Substitutions in a minibinder against phosphatase NudJ

The target is phosphatase NudJ from Halomonas.

Target sequence: MSRWHPIVSVATVVERAGCYLMVEEDRGGPHTLFNQPAGHLEPGERIHDGALRELREETAWQVGITDYLGLYIYQAPDGKTFHSHGFHGMALAHLGNELDPAIRAVHWLSLDELETLEREDRMRSPLVMRRIRDAIAERFYPMDTIHER

Starting binder sequence: MLIRDGIPVDPEYLERFVAKIVEGYLKAVEKAKSIEDLREVVERIELHFGGLKEFPELMKALSVSKEVRENPTPESVVNFLESLLEAAKKEN

Predicted structure:
């Protein structure tokens, strides 16, 4: 009776002056992992609102989302399928709120630092650098590409 | 919690964000062919700005969006968009 569903998530590339907003998470492995501010969409939540919520909860930054990066479909090694919506945005203000307990640290990282982390297998998934590279290539779509009722 | 320092937010950053979004939707108003096109512009503005609760002048300007969306005209939507630009300037 149950239907298969993907896991729907949001992730936002926030860049300024050549640096990227990143979260460092303790996922129980031998070392921490790095990702964009990201998370699952909540029931009834508009996708844009979900992206802003994750940004606030995971980084304490208020971000203005400017562009859609696209839908990234990813089959994780455990067999789960993710439909991840990528966004691009500008950091507008630091809110100073407490962060989700899973977040070990928040960083502004250069491309060189990101590439080093990638080589060291420190990224949460292959999508992390894929989104960064798409943003650098300016592969942007307008936000009205997303049609919600 | 550690935040790697390097990029402080300055007063002009909000204004640049608002200007980028408003400029794009002013062009959309010029191309609108129906009331529904105009309503969509207002809905997209609500999407872009509705979560920016830390900017009281912007939220004040946004507060009329429902009224504009319910009976949009090219003039009323342009006035609304321009008021958001003015509000961003007042936040500084």
């Amino acid at each position: 009776m149950s239907r298969w569903h993907p896991i729907v998530s949001v992730a936002t590339v926030v860049e300024r002056a050549g640096c990227y907003l990143m979260v460092e998470e303790d996922r129980g492995g031998p070392h921490t992992l790095f990702n964009q501010p990201a998370g699952h969409l909540e029931p009834g939540e508009r996708i844009h609102d979900g992206a802003l919520r994750e940004l606030r909860e995971e980084t304490a930054w208020q971000v203005g989302i400017t562009d859609y990066l696209g839908l990234y479909i990813y089959q994780a090694p455990d067999g789960k399928t993710f439909h991840s919506h990528g966004f691009h945005g500008m950091a507008l203000a630091h809110l100073g709120n407490e962060l989700d307990p899973a977040i070990r640290a928040v960083h502004w990282l250069s491309l060189d630092e990101l590439e080093t982390l990638e080589r060291e297998d420190r990224m949460r998934s292959p999508l992390v650098m894929r989104r960064i590279r798409d943003a650098i290539a300016e592969r942007f779509y307008p936000m009205d590409t997303i049609h919600e009722r | 919690m550690l935040i790697r320092d390097g990029i402080p937010v300055d007063p002009e950053y909000l204004e640049r964000f608002v200007a980028k979004i408003v400029e794009g939707y002013l062009k959309a108003v010029e191309k609108a062919k129906s009331i529904e096109d105009l309503r969509e512009v207002v809905e997209r503005i609500e999407l872009h700005f509705g979560g920016l609760k830390e900017f009281p002048e912007l939220m004040k300007a946004l507060s009329v969006s429902k009224e504009v969306r319910e009976n949009p005209t090219p003039e009323s939507v342009v006035n609304f968009l321009e008021s958001l630009l003015e509000a961003a300037k007042k936040e500084n």

Nothing here is measured in a lab: structures and outcomes alike are computed predictions.

Mutant 1. With Arg16Ile, Glu54Gln and Phe55Leu, the binder is predicted to grip the target about as well as the start. Ile16, in the first helix, gains packing on target Met90. In the loop after the second helix, Gln54 keeps target Leu95 but leaves Gln62, and the smaller Leu55 no longer rests on target Leu92. Gains and losses may cancel, and the start remains the running best.

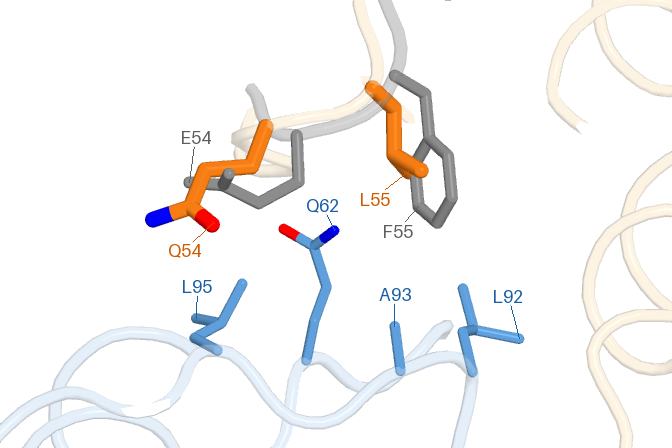
Glu54Gln and Phe55Leu, with old side chains gray, new ones orange, and target Gln62, Leu92, Ala93 and Leu95 blue. Dashes in these pictures mark polar contacts in a single prediction; the text follows the consensus of the predictions, so the two can differ.

Mutant 2. Engineered into the running best, Ile7Tyr, Phe17Met and Lys53Tyr loosen predicted binding. Beforehand, binder Ile7 lies against target Arg16 and Trp108, binder Phe17 covers target Gly64, Thr66 and Leu92, and binder Lys53 only grazes target Gln62. The mutant cannot be placed reliably, so its contacts are unknown. A flexible methionine may replace the flat ring poorly, though the other substitutions could also be responsible.

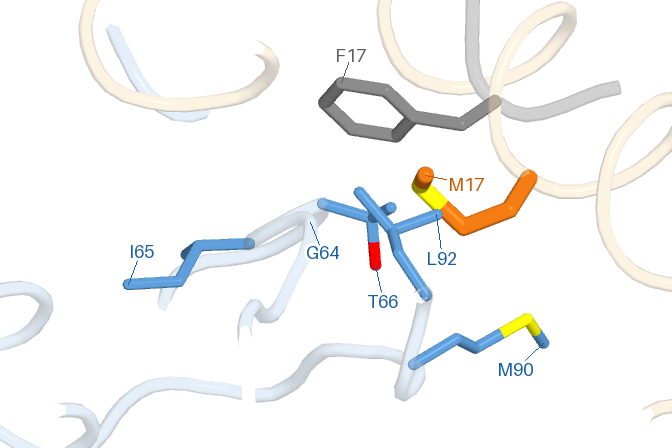
Phe17Met with target Gly64, Ile65, Thr66, Met90 and Leu92.

Mutant 3. The predicted interface for Ile7Val with Glu54Thr is far better than that of the running best. In the binder's second strand, the shorter Val7 keeps target Trp108 and trades Arg16 for Trp61. Binder Glu54 packs against target Gln62 and Leu95, whereas Thr54 merely brushes them and Ala93. A better hydrophobic fit in the strand or removal of a charge beside a leucine could explain the gain. Both substitutions are carried forward.

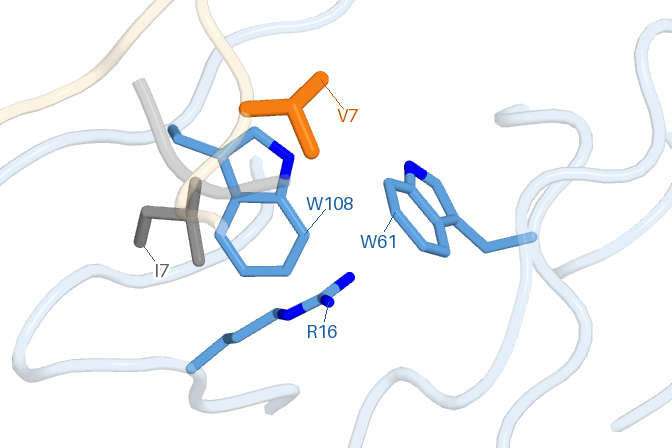
Ile7Val with target Arg16, Trp61 and Trp108, the old binder laid onto the new pose.

Mutant 4. The variant with Val7Ile, Phe17Ile and Leu52Glu is predicted to be strongly affinity-lowering. No dependable bound structure emerges. The substitutions undo the recent change at binder position 7, remove the ring at 17, and put a carboxylate where binder Leu52 nestles against target Gln62 and Leu92. Burying an unpaired charge is generally costly, but its share of this loss cannot be separated.

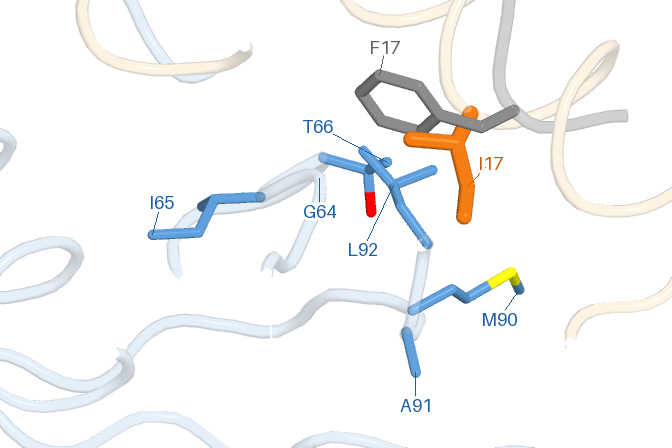
Phe17Ile with target Gly64, Ile65, Thr66, Met90, Ala91 and Leu92.

Mutant 5. With Asp10Leu and Phe17Asp, the binder is expected to grip the target far worse. In the running best, loop residue Asp10 hardly reaches target Arg16, while binder Phe17 spans target Gly64, Thr66, Met90 and Leu92. The mutant's placement is uncertain, but a short, charged aspartate facing that largely nonpolar patch seems the likelier cause.

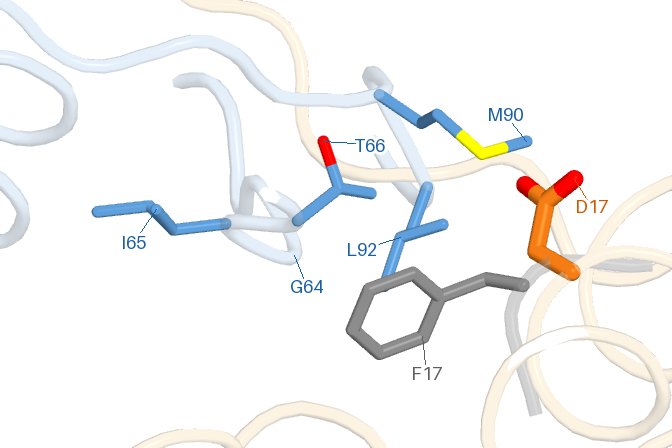
Phe17Asp with target Gly64, Ile65, Thr66, Met90 and Leu92, the mutant laid onto the earlier pose.

Mutant 6. Introduced alone into the running best, Arg44Phe roughly preserves predicted binding. Arg44, in the binder's second helix, both packs against target Asp144 and forms a salt bridge with it. Phenylalanine retains only the packing, which suggests that this charge pair adds little or that the ring makes up for it. The substitution is not carried forward.

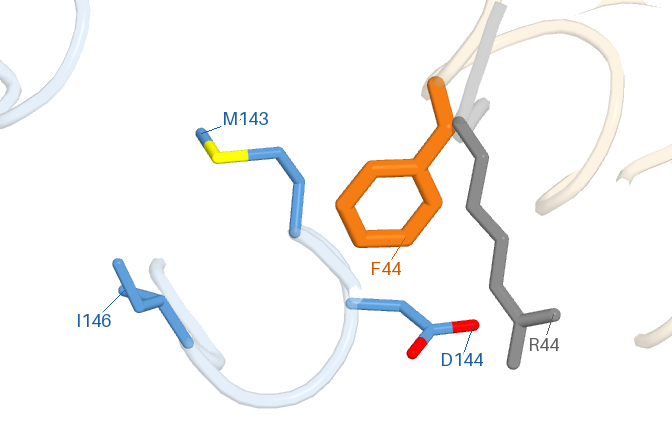
Arg44Phe with target Met143, Asp144 and Ile146.

Mutant 7. The modelled interface for Val7Arg is about equal to that of the running best. Valine's packing on target Trp61 and Trp108 gives way to faint contact with Ala93 and His94, and binder Tyr13 loses its hydrogen bond to the backbone of target Ala17. The tryptophan contacts therefore look dispensable, a caution against crediting them for mutant 3. Val7 stays.

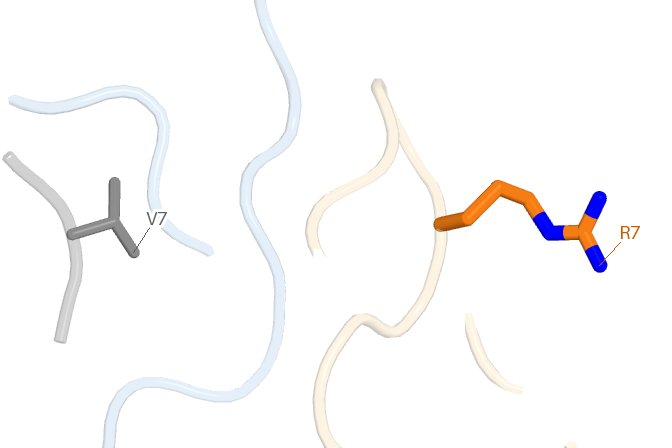
Val7Arg, the old binder laid onto the new pose, with no target residue near enough to draw.

Mutant 8. The combination of Met1Val, Arg44Pro and Leu47Glu is computed to lower affinity sharply. The original residues touch target Ala17, Asp144 and His48, respectively, the last through a backbone hydrogen bond, and the mutant yields no trustworthy pose. Although binder position 44 accepts phenylalanine, proline lacks the backbone amide hydrogen a helix relies on and may distort the second helix.

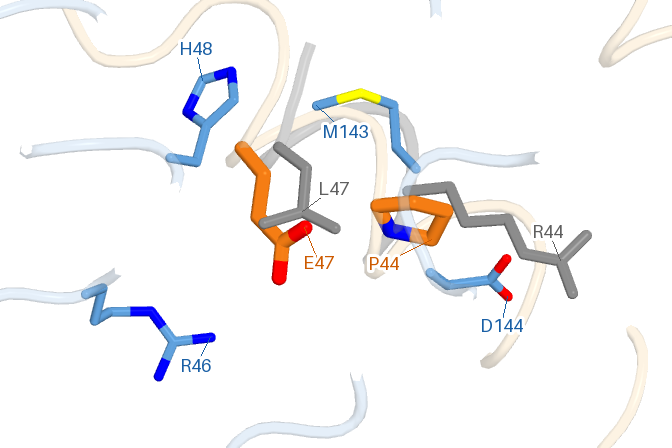
Leu47Glu and Arg44Pro with target Arg46, His48, Met143 and Asp144, the mutant laid onto the earlier pose.

Mutant 9. With Arg44Phe, His48Arg and Thr54Arg, the binder's predicted grip is far worse. Its new contacts cannot be established. Arg44Phe is tolerated alone, so suspicion falls on the two new arginines. Binder Thr54 makes only glancing contacts, but binder His48 hydrogen-bonds to the backbone of target Ile65 and fits against Thr66 and Met143, an arrangement a long, charged side chain may not reproduce.

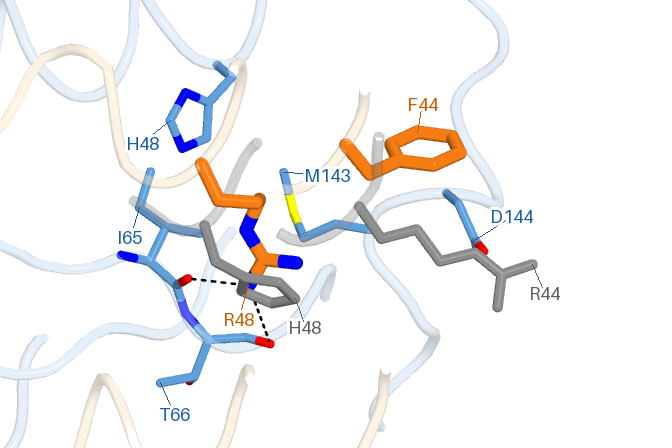
His48Arg and Arg44Phe in the binder, with target His48, Ile65, Thr66, Met143 and Asp144.

Mutant 10. Built into the running best, Phe17Asn and Thr54Tyr greatly loosen modelled binding. The complex is too uncertain to read contacts from. Binder Thr54 has little contact to lose, whereas Phe17 covers a broad patch that includes target Met90 and Leu92. Asparagine is uncharged, but probably too small and polar for that surface.

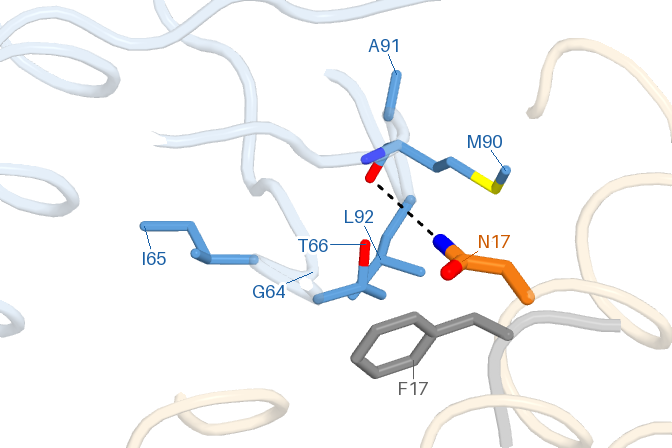
Phe17Asn with target Gly64, Ile65, Thr66, Met90, Ala91 and Leu92.

Mutant 11. For Gly6Leu, Arg44Lys and Leu47Phe, the predicted interface is worse than that of the running best. Leu6 loses glycine's light touch on target Trp108, and Lys44 fails to hold target Asp144 despite keeping the positive charge. Phe47 packs against target Arg46 and His48 in place of a backbone hydrogen bond to the latter, and binder Arg16 settles on target Met90. The added packing apparently does not repay the losses.

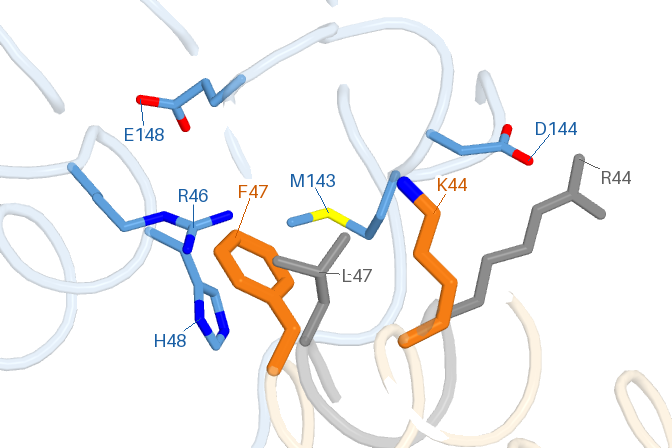
Leu47Phe and Arg44Lys with target Arg46, His48, Met143, Asp144 and Glu148.

Mutant 12. The variant carrying Tyr13Phe, Phe17Leu and Gly50Thr has much lower predicted affinity. It finds no convincing position on the target. Tyr13Phe removes the hydroxyl that presumably bonds to the backbone of target Ala17, and Gly50Thr adds a branched side chain to the second helix near target Leu52. Phe17Leu keeps a nonpolar side chain, so hydrophobicity alone may not suffice there, though any of the three could contribute.

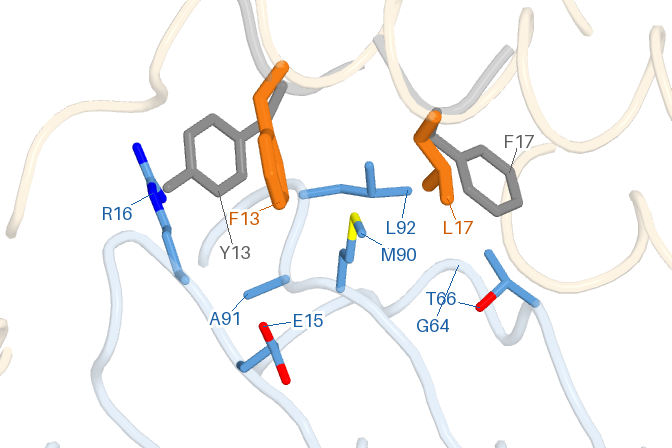
Phe17Leu and Tyr13Phe with target Glu15, Arg16, Gly64, Thr66, Met90, Ala91 and Leu92.

Mutant 13. With Tyr25Arg, the binder is predicted to grip the target better. Neither side chain at this first-helix position makes a persistent target contact, although binder Leu47 gains packing on target Asp144. The benefit belongs to this one substitution, yet direct contacts do not explain it. Longer-range attraction or a small adjustment of the helices is possible. Arg25 joins the running best.

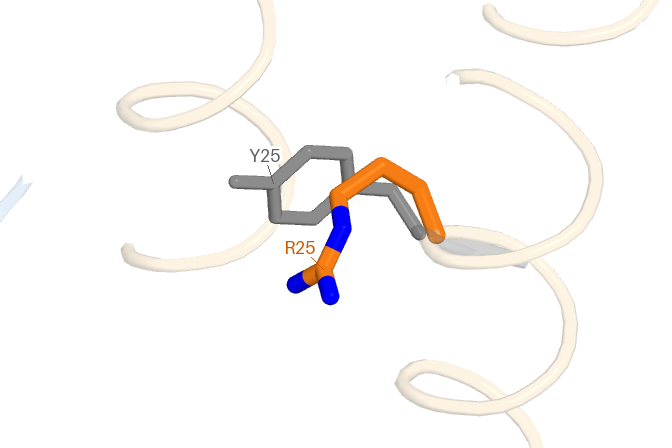
Tyr25Arg, with no target residue near enough to draw.

Mutant 14. Engineered into the new running best, Asp10Gln and Phe17Gln severely weaken predicted binding. Binder Asp10 only skims target Arg16, while binder Phe17 now lies across target Gly64, Ile65, Thr66, Met90 and Leu92. Without a reliable mutant structure the cause is an inference, but exchanging that ring for a polar amide again accompanies a large loss.

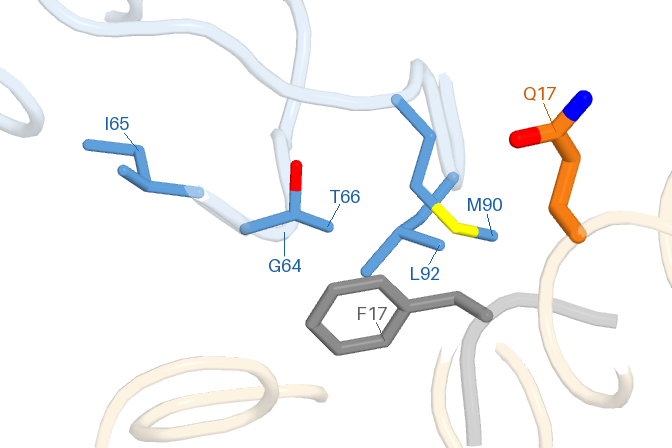
Phe17Gln with target Gly64, Ile65, Thr66, Met90 and Leu92.

Mutant 15. The computed interface for Arg44Lys with Gly51Leu is far worse than that of the running best. Lys44 keeps the salt bridge to target Asp144 but loses arginine's packing on it and on Pro142. Leu51 rests on target Leu52 and makes a backbone hydrogen bond to Gln62, both of which glycine only grazes. Binder Pro8, Asp10 and Tyr13 gain contacts, while Phe17 and Leu47 lose target Ile65 and Asp144, respectively. New contacts need not mean improvement: leucine may strain a turn suited to glycine.

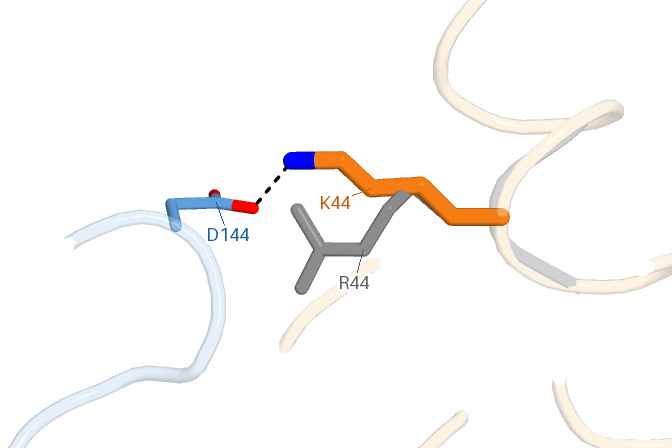
Arg44Lys with target Asp144, the old binder laid onto the new pose.

Mutant 16. The variant with Ile3Trp, Arg16Ile and Thr54Tyr is modelled as strongly affinity-lowering. In the binder's first strand, Trp3 trades target Ala105 and His107 for Trp108. Ile16 packs against target Met90, and Tyr54 keeps target Leu95 but drops a hydrogen bond to Gln62. Binder Lys20 and Lys53 gain polar contacts, yet Pro8 loses its backbone bond to target Arg16, and binder Phe17 leaves target Ile65 and Met90. Poorer seating of that ring may contribute.

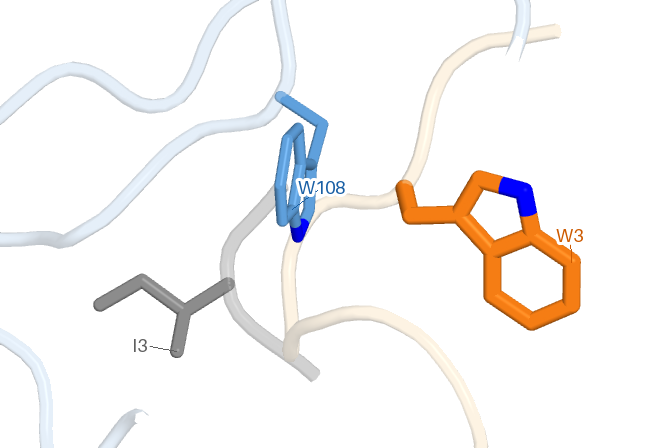
Ile3Trp with target Trp108, the old binder laid onto the new pose.

Mutant 17. With Pro8Tyr, Tyr13Trp and Gly51Leu, the binder is expected to hold the target far less well. The pose shifts. Binder Tyr8 hydrogen-bonds to target Arg16, as proline's backbone does, and adds packing on target Trp61 and His94 and a backbone pairing with His94. Binder Asp10 pairs with the backbone of target Leu92, while Trp13 leaves target Arg16 and Ala17 for Met90. Despite new salt bridges and a backbone bond from Leu51 to target Gln62, packing is lost at target Trp108, Ile65 and Met143. The bulky Trp13 or the replaced glycine may be responsible.

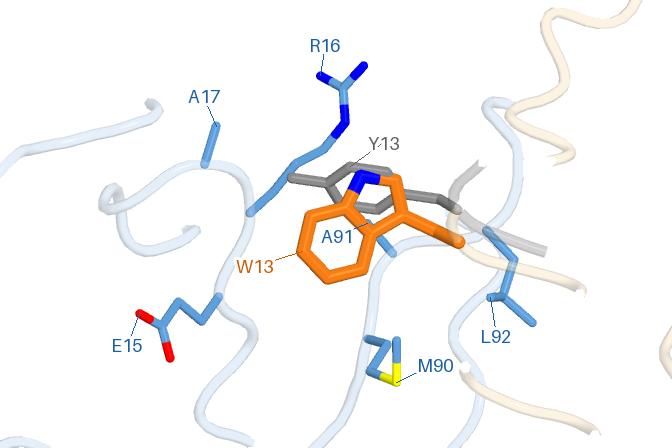
Tyr13Trp with target Glu15, Arg16, Ala17, Met90, Ala91 and Leu92.

Mutant 18. Introduced into the running best, Pro8Ile, Tyr13Ala and Thr54Tyr greatly tighten predicted binding. The pose shifts, and binder Ile8 and Asp10 pair backbone to backbone with target His94 and Leu92, replacing proline's bond to target Arg16. Ala13 gives up target Arg16 and Ala17 and just brushes Met90, Ala91 and Leu92. Tyr54 keeps target Leu95 but loses the bond to Gln62. Binder Met1 reaches target Trp61, Val7 moves from target Trp108 to Leu95, and binder Arg44 loses its salt bridge. Removing proline frees a backbone amide for pairing, but mutant 17 has similar bonds, so the small Ala13 or the retained Gly51 may also matter. All three substitutions are kept.

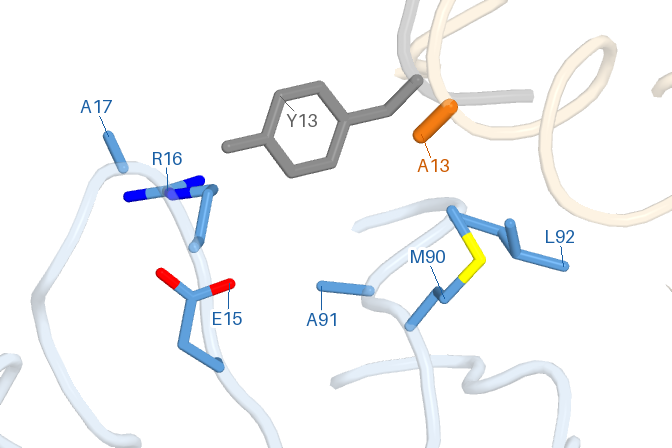
Tyr13Ala with target Glu15, Arg16, Ala17, Met90, Ala91 and Leu92.

Mutant 18 is the best design overall, with a confidently modelled interface and far better predicted binding than the start. It differs from the start by Ile7Val, Pro8Ile, Tyr13Ala, Tyr25Arg and Glu54Tyr.

Final binder sequence: MLIRDGVIVDPEALERFVAKIVEGRLKAVEKAKSIEDLREVVERIELHFGGLKYFPELMKALSVSKEVRENPTPESVVNFLESLLEAAKKEN

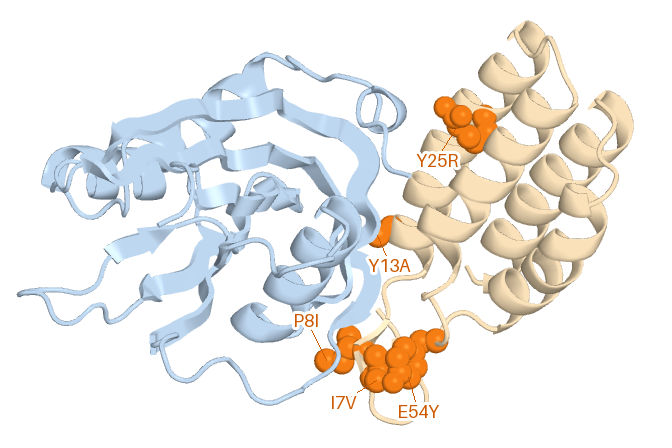
The final complex, with the target pale blue, the binder pale orange and side chains that differ from the start as orange spheres.

Against this target, the predictions favor phenylalanine at binder position 17, covering target Gly64, Thr66, Met90 and Leu92. Every mutant replacing it fares worse, although none changes it alone. The favored design also keeps binder His48 bonded to the backbone of target Ile65, glycine at 51, nonpolar Leu52 and Phe55 against target Leu92, and binder Lys20 paired with target Asp67.

Around the binder's second strand, the predictions favor backbone pairing with target Leu92 and His94, in a combination of isoleucine at 8, a small alanine at 13 and tyrosine at 54. Arginine at binder position 25 helps on its own, and in the final model it forms a salt bridge with target Asp144. Binder position 44 accepts arginine or phenylalanine, both of which pack against that aspartate, and position 7 tolerates valine or arginine in the earlier pose.

The predictions disfavor designs that lose the ring at binder position 17, or that carry proline or lysine at 44, arginine at 48, leucine at 51 or glutamate at 52. Each of these warnings comes from combined substitutions, so none is proof against a single residue.